Researcher: The target is a bacterial nucleotidyltransferase domain-containing protein: MRDIDPELLNEAVRRIVQAMEPEQILLFGSRVWGQPTADSDIDLLIALNDASNQPTYRRAREAYRSLRGLALPIEIVVRTRNELMRAAQNSHSFERQALEHGQRLHG

The starting design is a 93-residue minibinder: MENIIYFDAYLKDLGLRIKVRIDRKKRRLDVELYKKGKLIGHENVKLSKKAIIKAFRILESEDYEIDAIKEENELDIGLRKGDNFAFFFVPLN

Co-folded model of the target and the binder:
């Protein structure tokens, strides 16, 4: 079930931190509370300070660019703190699940 | 139910044409960049499961948006439709 090369995951975290200076990076989704296969995506939630005012598209682009060439099936969601807290008001949101049950990789 | 999708787009601001082939089963994307009919860049990228799904949804629509940012040694190509994004990074020769 844990078929992720830890050195590659650590490298992904390092690149995101260097590029975006996030408050947190959380692993969520099937690799935390699901039934992952070796081919399952690695879902990362990147939490930014509320001073970030870039549109969602540009924040996502920055995160994916930092990971180019890395041989992991990483999927990125980027939220500011306020966006994350608002989404977490829905008890079924993935943001709520990530905050409550996610694995913290940074912050 | 197609496993392979092609698209061809002209990036007016950069004077470039892109040709993309996406293989759903292999989760591979091939990008070719042309300037004045000459191939100037090529990349083959493995996509995550969610990335391939998003790419197909975007490309099956007729009103998706495409843009590019030229970096020093690469072209950063973005596709978007609503909340779906796909990004491709192609080295320049």
């Amino acid at each position: 079930m844990r078929d992720i090369d830890p050195e590659l995951l650590n490298e992904a975290v390092r690149r995101i931190v260097q590029a975006m200076e996030p408050e947190q990076i959380l692993l969520f989704g099937s690799r935390v509370w699901g039934q992952p296969t070796a081919d399952s995506d690695i879902d990362l939630l990147i939490a930014l300070n509320d001073a970030s005012n870039q549109p969602t598209y540009r924040r996502a682009r920055e995160a994916y660019r930092s990971l180019r060439g890395l041989a992991l099936p990483i999927e990125i969601v980027v939220r500011t703190r306020n966006e994350l807290m608002r989404a977490a008001q829905n008890s079924h949101s993935f943001e709520r699940q990530a905050l409550e049950h996610g694995q913290r990789l940074h912050g | 139910m197609e496993n392979i999708i092609y698209f061809d787009a002209y990036l007016k601001d950069l004077g470039l044409r892109i040709k993309v082939r996406i293989d759903r089963k292999k989760r591979r994307l091939d990008v070719e960049l042309y300037k004045k009919g000459k191939l100037i860049g090529h990349e083959n990228v493995k996509l995550s499961k969610k990335a391939i799904i998003k790419a197909f949804r975007i490309l099956e629509s007729e009103d998706y948006e495409i843009d590019a940012i030229k970096e020093e040694n690469e072209l950063d190509i973005g596709l978007r439709k609503g909340d779906n994004f796909a990004f491709f990074f192609v080295p320049l020769n």

How does it sit?

Modeller: The binder's sheet lays Phe85, Phe87 and Phe89 along a target helix, while its acidic residues pair with target Arg61, Arg65 and Arg68. Binder residues 48 to 54 meet an acidic patch around target Asp41 and Glu75. All structures and outcomes here are computed predictions, not measurements.

Researcher: With that as the baseline, would tryptophan in place of Asp67 and tyrosine in place of both Asp76 and Phe87 disrupt binding? All three touch target Arg61.

Modeller: Yes, predicted binding is severely disrupted, and no reliable pose emerges. Losing both aspartates' salt bridges to that arginine may contribute.

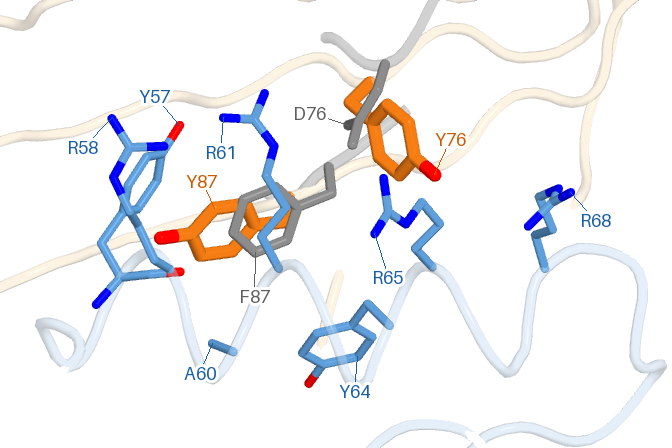
Tyrosine in place of binder Phe87 and Asp76 near target Arg61 and Tyr64, with old side chains gray, new ones orange and target residues blue. These views use one predicted model apiece and draw its polar contacts as dashes; the description keeps to bonds found in a majority of the models.

Researcher: Do lysine in place of Glu2, glutamate in place of Asp76 and tyrosine in place of Phe87 reduce affinity? Only the latter two contact the target, around its Arg61.

Modeller: Yes, predicted affinity falls sharply. The substitutions at the interface look conservative, but the pose is too uncertain to explain the loss.

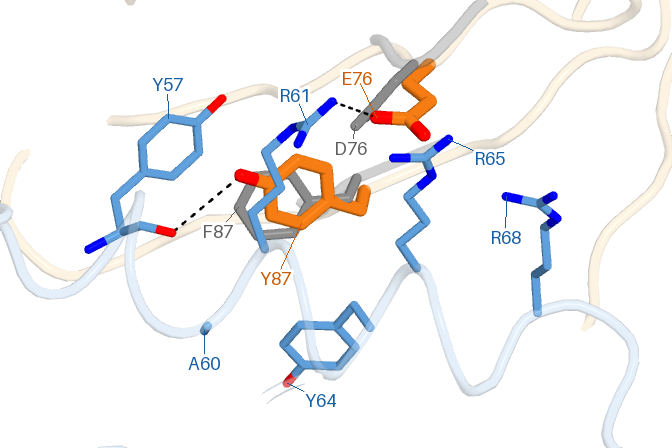
Tyrosine in place of Phe87 and glutamate in place of Asp76, near target Arg61 and Tyr64.

Researcher: What would you expect from glutamate in place of both Lys25 and Asp76, with aspartate in place of Glu71? Lys25 has no steady contact; Asp76 and Glu71 pair with target Arg61 and Arg65.

Modeller: Probably weaker binding, with no dependable pose. Both acids keep their charge, so their reach may matter.

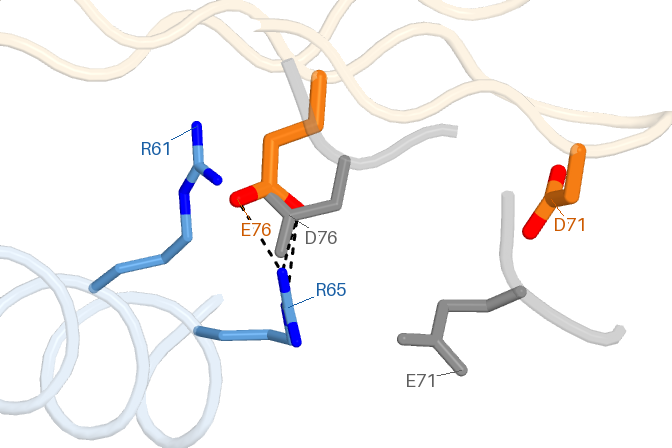
Glutamate in place of Asp76 and aspartate in place of Glu71, beside target Arg61 and Arg65.

Researcher: Histidine in place of Lys50, glycine in place of Phe87 and arginine in place of Phe89: keep or toss? The lysine pairs with target Asp43, and the rings cover target Tyr64.

Modeller: Toss; predicted binding worsens greatly. Placement is uncertain, but stripping both rings probably removes important nonpolar packing.

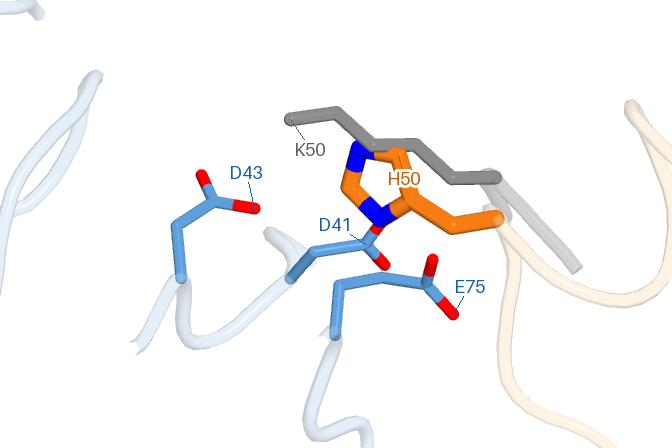
Histidine in place of Lys50, near target Asp41, Asp43 and Glu75.

Researcher: Would ordering lysine in place of Arg27, aspartate in place of Lys50 and methionine in place of Phe85 give me a better binder? The originals touch target Asp39, Asp43 and Tyr57, respectively.

Modeller: No, a worse one is predicted, without a clear pose. The acidic patch may repel the new aspartate.

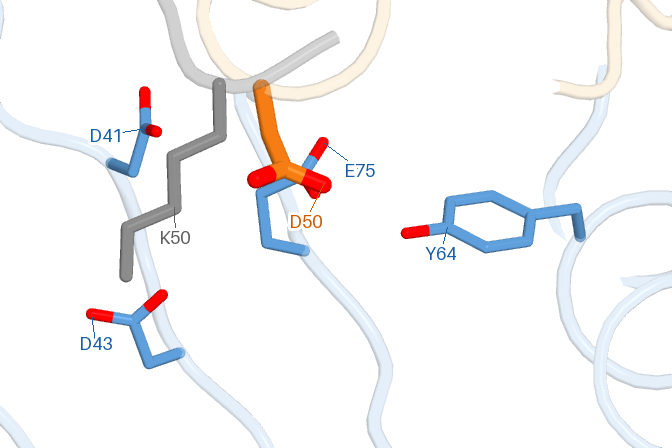
Aspartate in place of Lys50, near target Asp41, Asp43 and Glu75.

Researcher: What is your verdict on aspartate in place of Lys50, isoleucine in place of Phe85 and tyrosine in place of Phe87? The lysine faces the acidic patch; both rings meet target Tyr57 and Ala60.

Modeller: Very unfavourable; modelled binding drops steeply. No pose is trustworthy, though both contact regions may suffer at once.

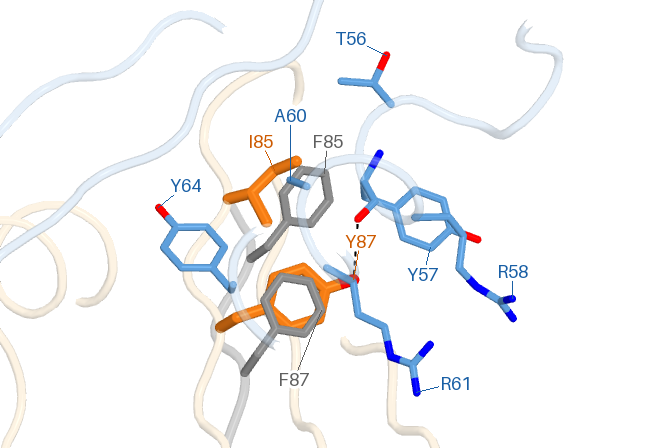
Tyrosine in place of Phe87 and isoleucine in place of Phe85, near target Tyr57 and Ala60.

Researcher: Would aspartate in place of Glu74, threonine in place of Gly78 and methionine in place of Phe85 disrupt binding? Glu74 pairs with target Arg68, Gly78 grazes the helix, and Phe85 covers target Thr56, Tyr57 and Ala60.

Modeller: Yes, predicted binding weakens. Asp74 bridges target Arg65 and Arg68, but Glu71 loses its salt bridge and Met85 meets only target Tyr57. Those losses may outweigh the gain.

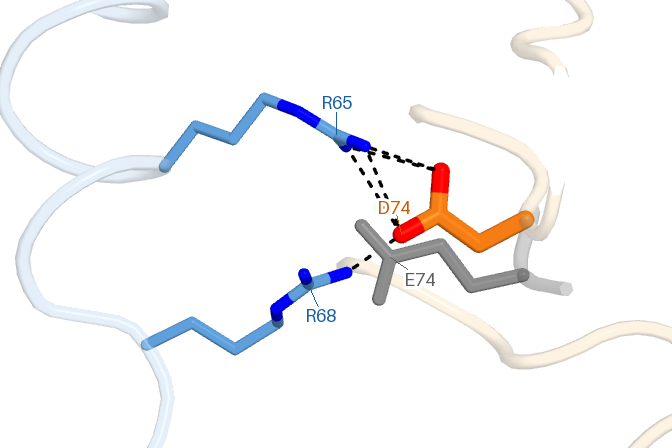
Aspartate in place of Glu74, beside target Arg65 and Arg68.

Researcher: Do asparagine in place of Arg27, glutamate in place of Asp76 and tryptophan in place of Ile77 reduce affinity? The first two pair with target Asp39 and Arg61; Ile77 only brushes the latter.

Modeller: Yes, greatly, by prediction. The pose is unresolved, so strain from the bulky tryptophan is only a guess.

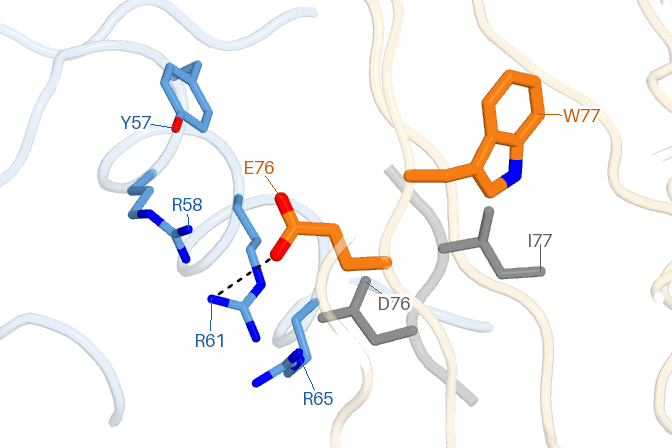
Glutamate in place of Asp76 and tryptophan in place of Ile77, near target Tyr57 and Arg61.

Researcher: What should arginine in place of Lys49, glutamate in place of Lys50 and methionine in place of Phe85 do? Both lysines make backbone hydrogen bonds with target Asp41, and the ring rests on the target helix.

Modeller: Probably weaken binding. Met85 keeps its packing, but the binder shifts and Arg49 finds no steady partner. Glu50 lies near target Asp41 and Glu75, suggesting repulsion.

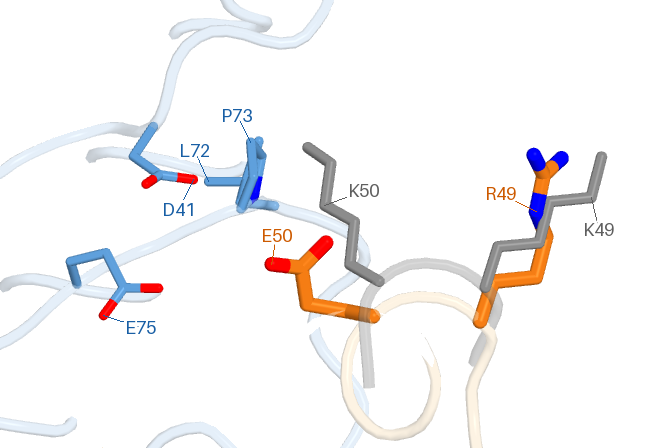
Glutamate in place of Lys50 and arginine in place of Lys49, near target Asp41, Pro73 and Glu75.

Researcher: Keep or toss glutamate in place of both Lys12 and Asp76, with lysine in place of Leu14? Only Asp76 steadily contacts the target, at its Arg61.

Modeller: Toss; computed binding worsens. Glu76 reaches target Arg61 and Arg65, while binder Ile69 and Glu71 lose contacts with them. The longer acid may compete with its neighbours.

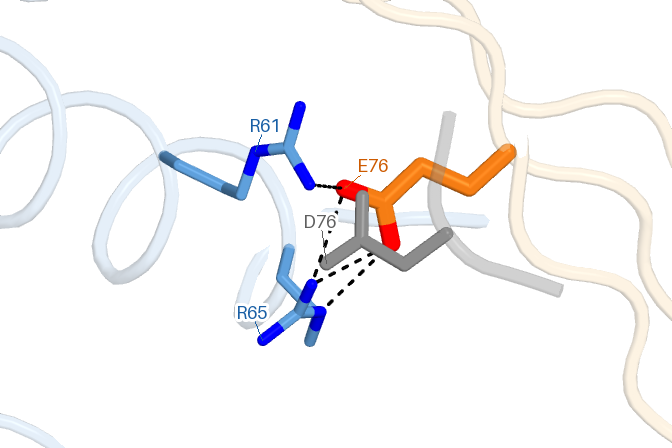
Glutamate in place of Asp76, beside target Arg61 and Arg65.

Researcher: Would alanine in place of Lys50, histidine in place of Glu71 and valine in place of Asn84 make a better binder? The first two pair with target Asp43 and Arg65; Asn84 has no steady contact.

Modeller: Yes, a better one is predicted, and this mutant becomes the baseline. Ala50 keeps the backbone bond to target Asp41 and the packing against target Glu75. His71 hydrogen-bonds and packs with target Arg65, while Val84 stays clear. The old salt bridges seem dispensable, though no single substitution can take the credit.

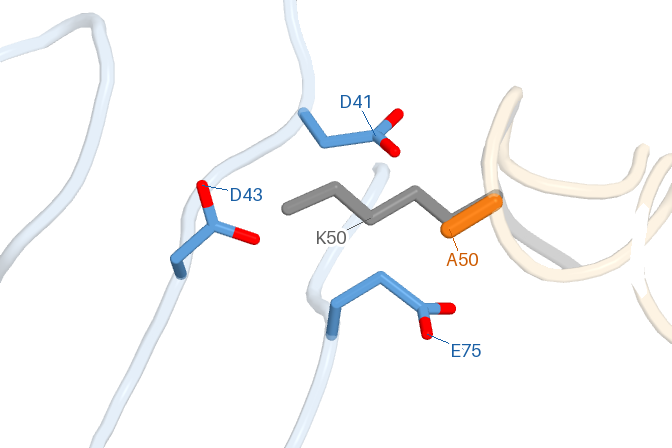
Alanine in place of Lys50, near target Asp41, Asp43 and Glu75.

Researcher: How do you judge glutamate in place of both Ala50 and Asp76, with lysine in place of His71? These touch target Glu75, Arg61 and Arg65, respectively.

Modeller: Unfavourably; predicted binding plunges. Glu50 loses the bond to target Asp41 and meets target Pro73 and Ile74 instead, while Lys71 sits near target Arg65. Charge mismatch plausibly hurts both regions.

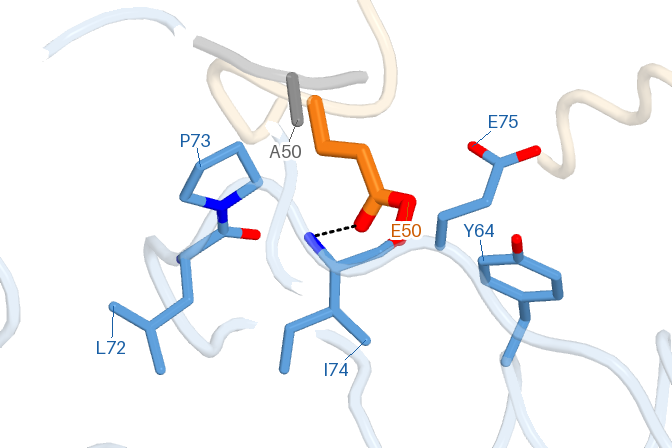
Glutamate in place of Ala50, near target Pro73, Ile74 and Glu75.

Researcher: Would aspartate in place of Ser48, leucine in place of Ile77 and asparagine in place of Gly78 disrupt binding? The serine hydrogen-bonds to target Glu75; the others skim target Arg61.

Modeller: Yes, severely, in the prediction. No firm pose results, but an acid beside that glutamate is a likely liability.

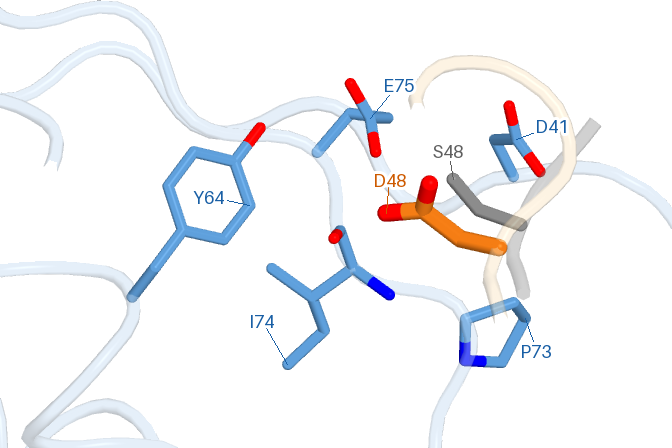
Aspartate in place of Ser48, near target Pro73 and Glu75.

Researcher: Do alanine in place of Ser48, tyrosine in place of Phe87 and methionine in place of Phe89 lower affinity? The serine bonds to target Glu75, and both rings contact target Tyr64.

Modeller: Yes, expected affinity is far lower. Ala48 loses that bond, Tyr87 bonds to the backbone of target Tyr57 but leaves target Ala60, and Met89 keeps its partners. The tyrosine's hydroxyl may fit poorly against the helix.

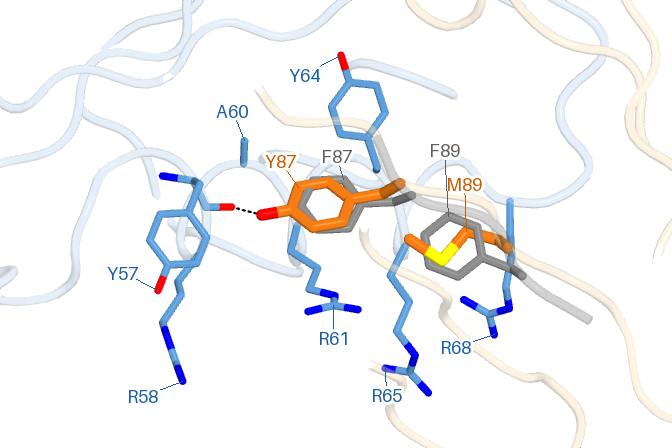
Tyrosine in place of Phe87 and methionine in place of Phe89, near target Tyr57 and Tyr64.

Researcher: What do you expect from serine in place of Asp67, glutamine in place of Arg80 and leucine in place of Phe85? The aspartate pairs with target Arg61; the others lean on target Tyr57.

Modeller: Probably much weaker binding. The pose is doubtful, but losing a charge pair and an aromatic surface together could explain it.

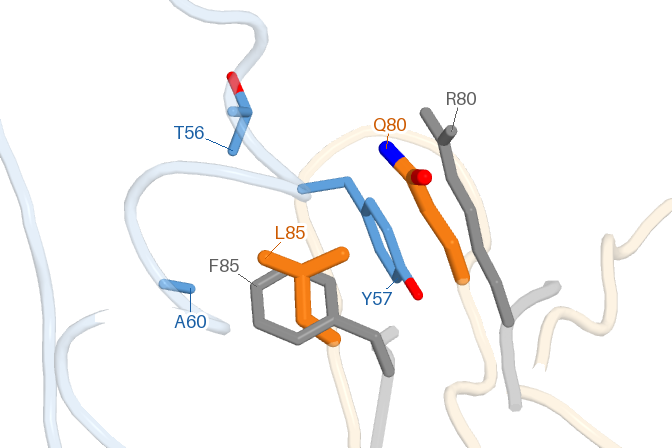
Leucine in place of Phe85 and glutamine in place of Arg80, near target Thr56, Tyr57 and Ala60.

Researcher: Lysine in place of Ala50, proline in place of His71 and glutamate in place of Pro91: keep or toss? The first two touch target Glu75 and Arg65; Pro91 has no steady partner.

Modeller: Toss; modelled binding is far worse. Lys50 regains target Asp43, but binder Asp76 switches from target Arg61 to Arg65. Pro71 still meets that second arginine, yet may distort its own strand.

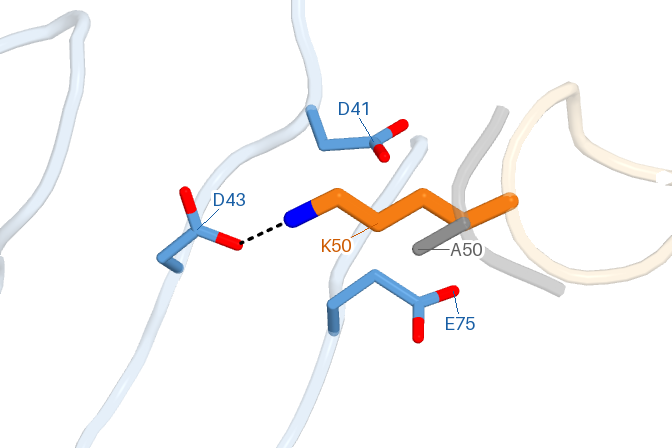
Lysine in place of Ala50, near target Asp41, Asp43 and Glu75.

Researcher: Would ordering glutamate in place of Ile5, serine in place of Ala51 and lysine in place of Pro91 improve on the baseline? Only Ala51 reaches the target, grazing its Glu75.

Modeller: Yes, predicted binding is far better, making this mutant the baseline. Ser51 hydrogen-bonds to target Glu75 through both backbone and side chain. That plausibly helps, although Glu5 and Lys91 could contribute without steady target contacts.

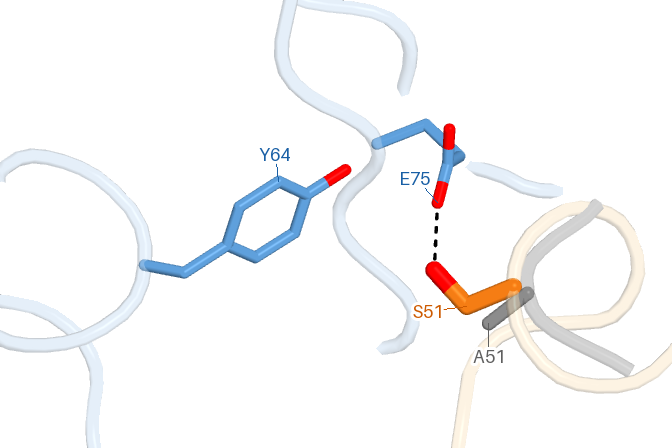
Serine in place of Ala51, near target Tyr64 and Glu75.

Researcher: What verdict would you give leucine in place of Ile22, alanine in place of Ser48 and glutamate in place of Asp76? Ile22 is off the interface; the others bond to target Glu75 and Arg61.

Modeller: Unfavourable; predicted binding goes down. Ala48 packs without the hydrogen bond, and Glu76 extends to target Arg65 as binder His71 loses its packing there. Either change could be responsible.

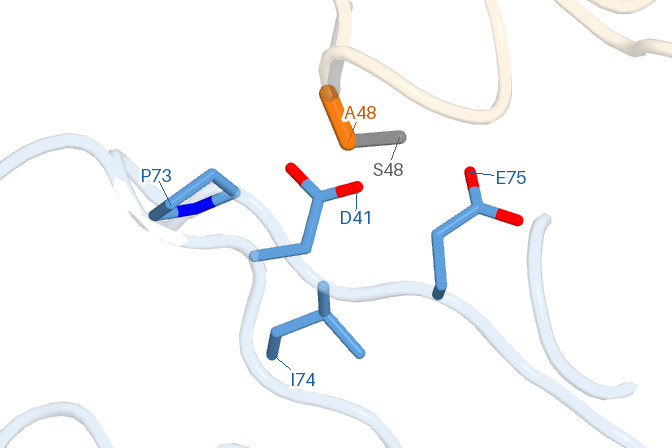
Alanine in place of Ser48, near target Pro73 and Glu75.

Researcher: Which design is best overall?

Modeller: The one carrying Glu5, Ala50, Ser51, His71, Val84 and Lys91, which has a confidently modelled interface and far better predicted binding than the start: MENIEYFDAYLKDLGLRIKVRIDRKKRRLDVELYKKGKLIGHENVKLSKASIIKAFRILESEDYEIDAIKHENELDIGLRKGDVFAFFFVKLN

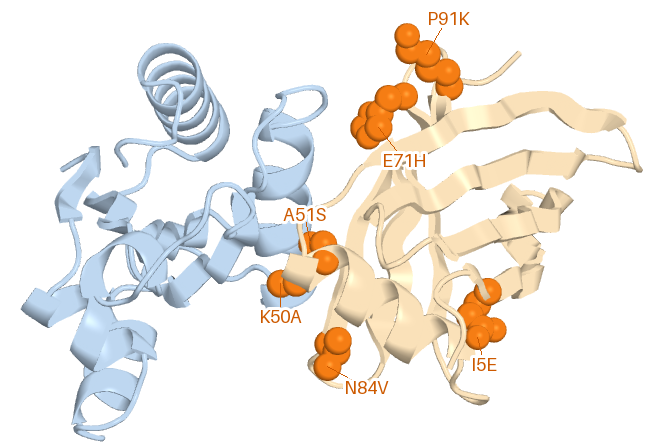
The final complex, with the target pale blue, the binder pale orange and side chains that differ from the start as orange spheres.

Researcher: What does this target want from a binder?

Modeller: Along the target helix, the predictions favor phenylalanines at binder positions 85, 87 and 89. They favor aspartates at 67 and 76 for target Arg61, histidine at 71 for target Arg65, and glutamate at 74 for target Arg68. At the acidic patch, they favor a small alanine at binder position 50, with Ser48, Ser51 and Lys54 engaging target Glu75.

They disfavor mutants with acids at binder positions 48 or 50, the longer glutamate at 76, tyrosine at 87, or nonaromatic replacements for the phenylalanines. Because substitutions always come in groups, each of these preferences remains an inference.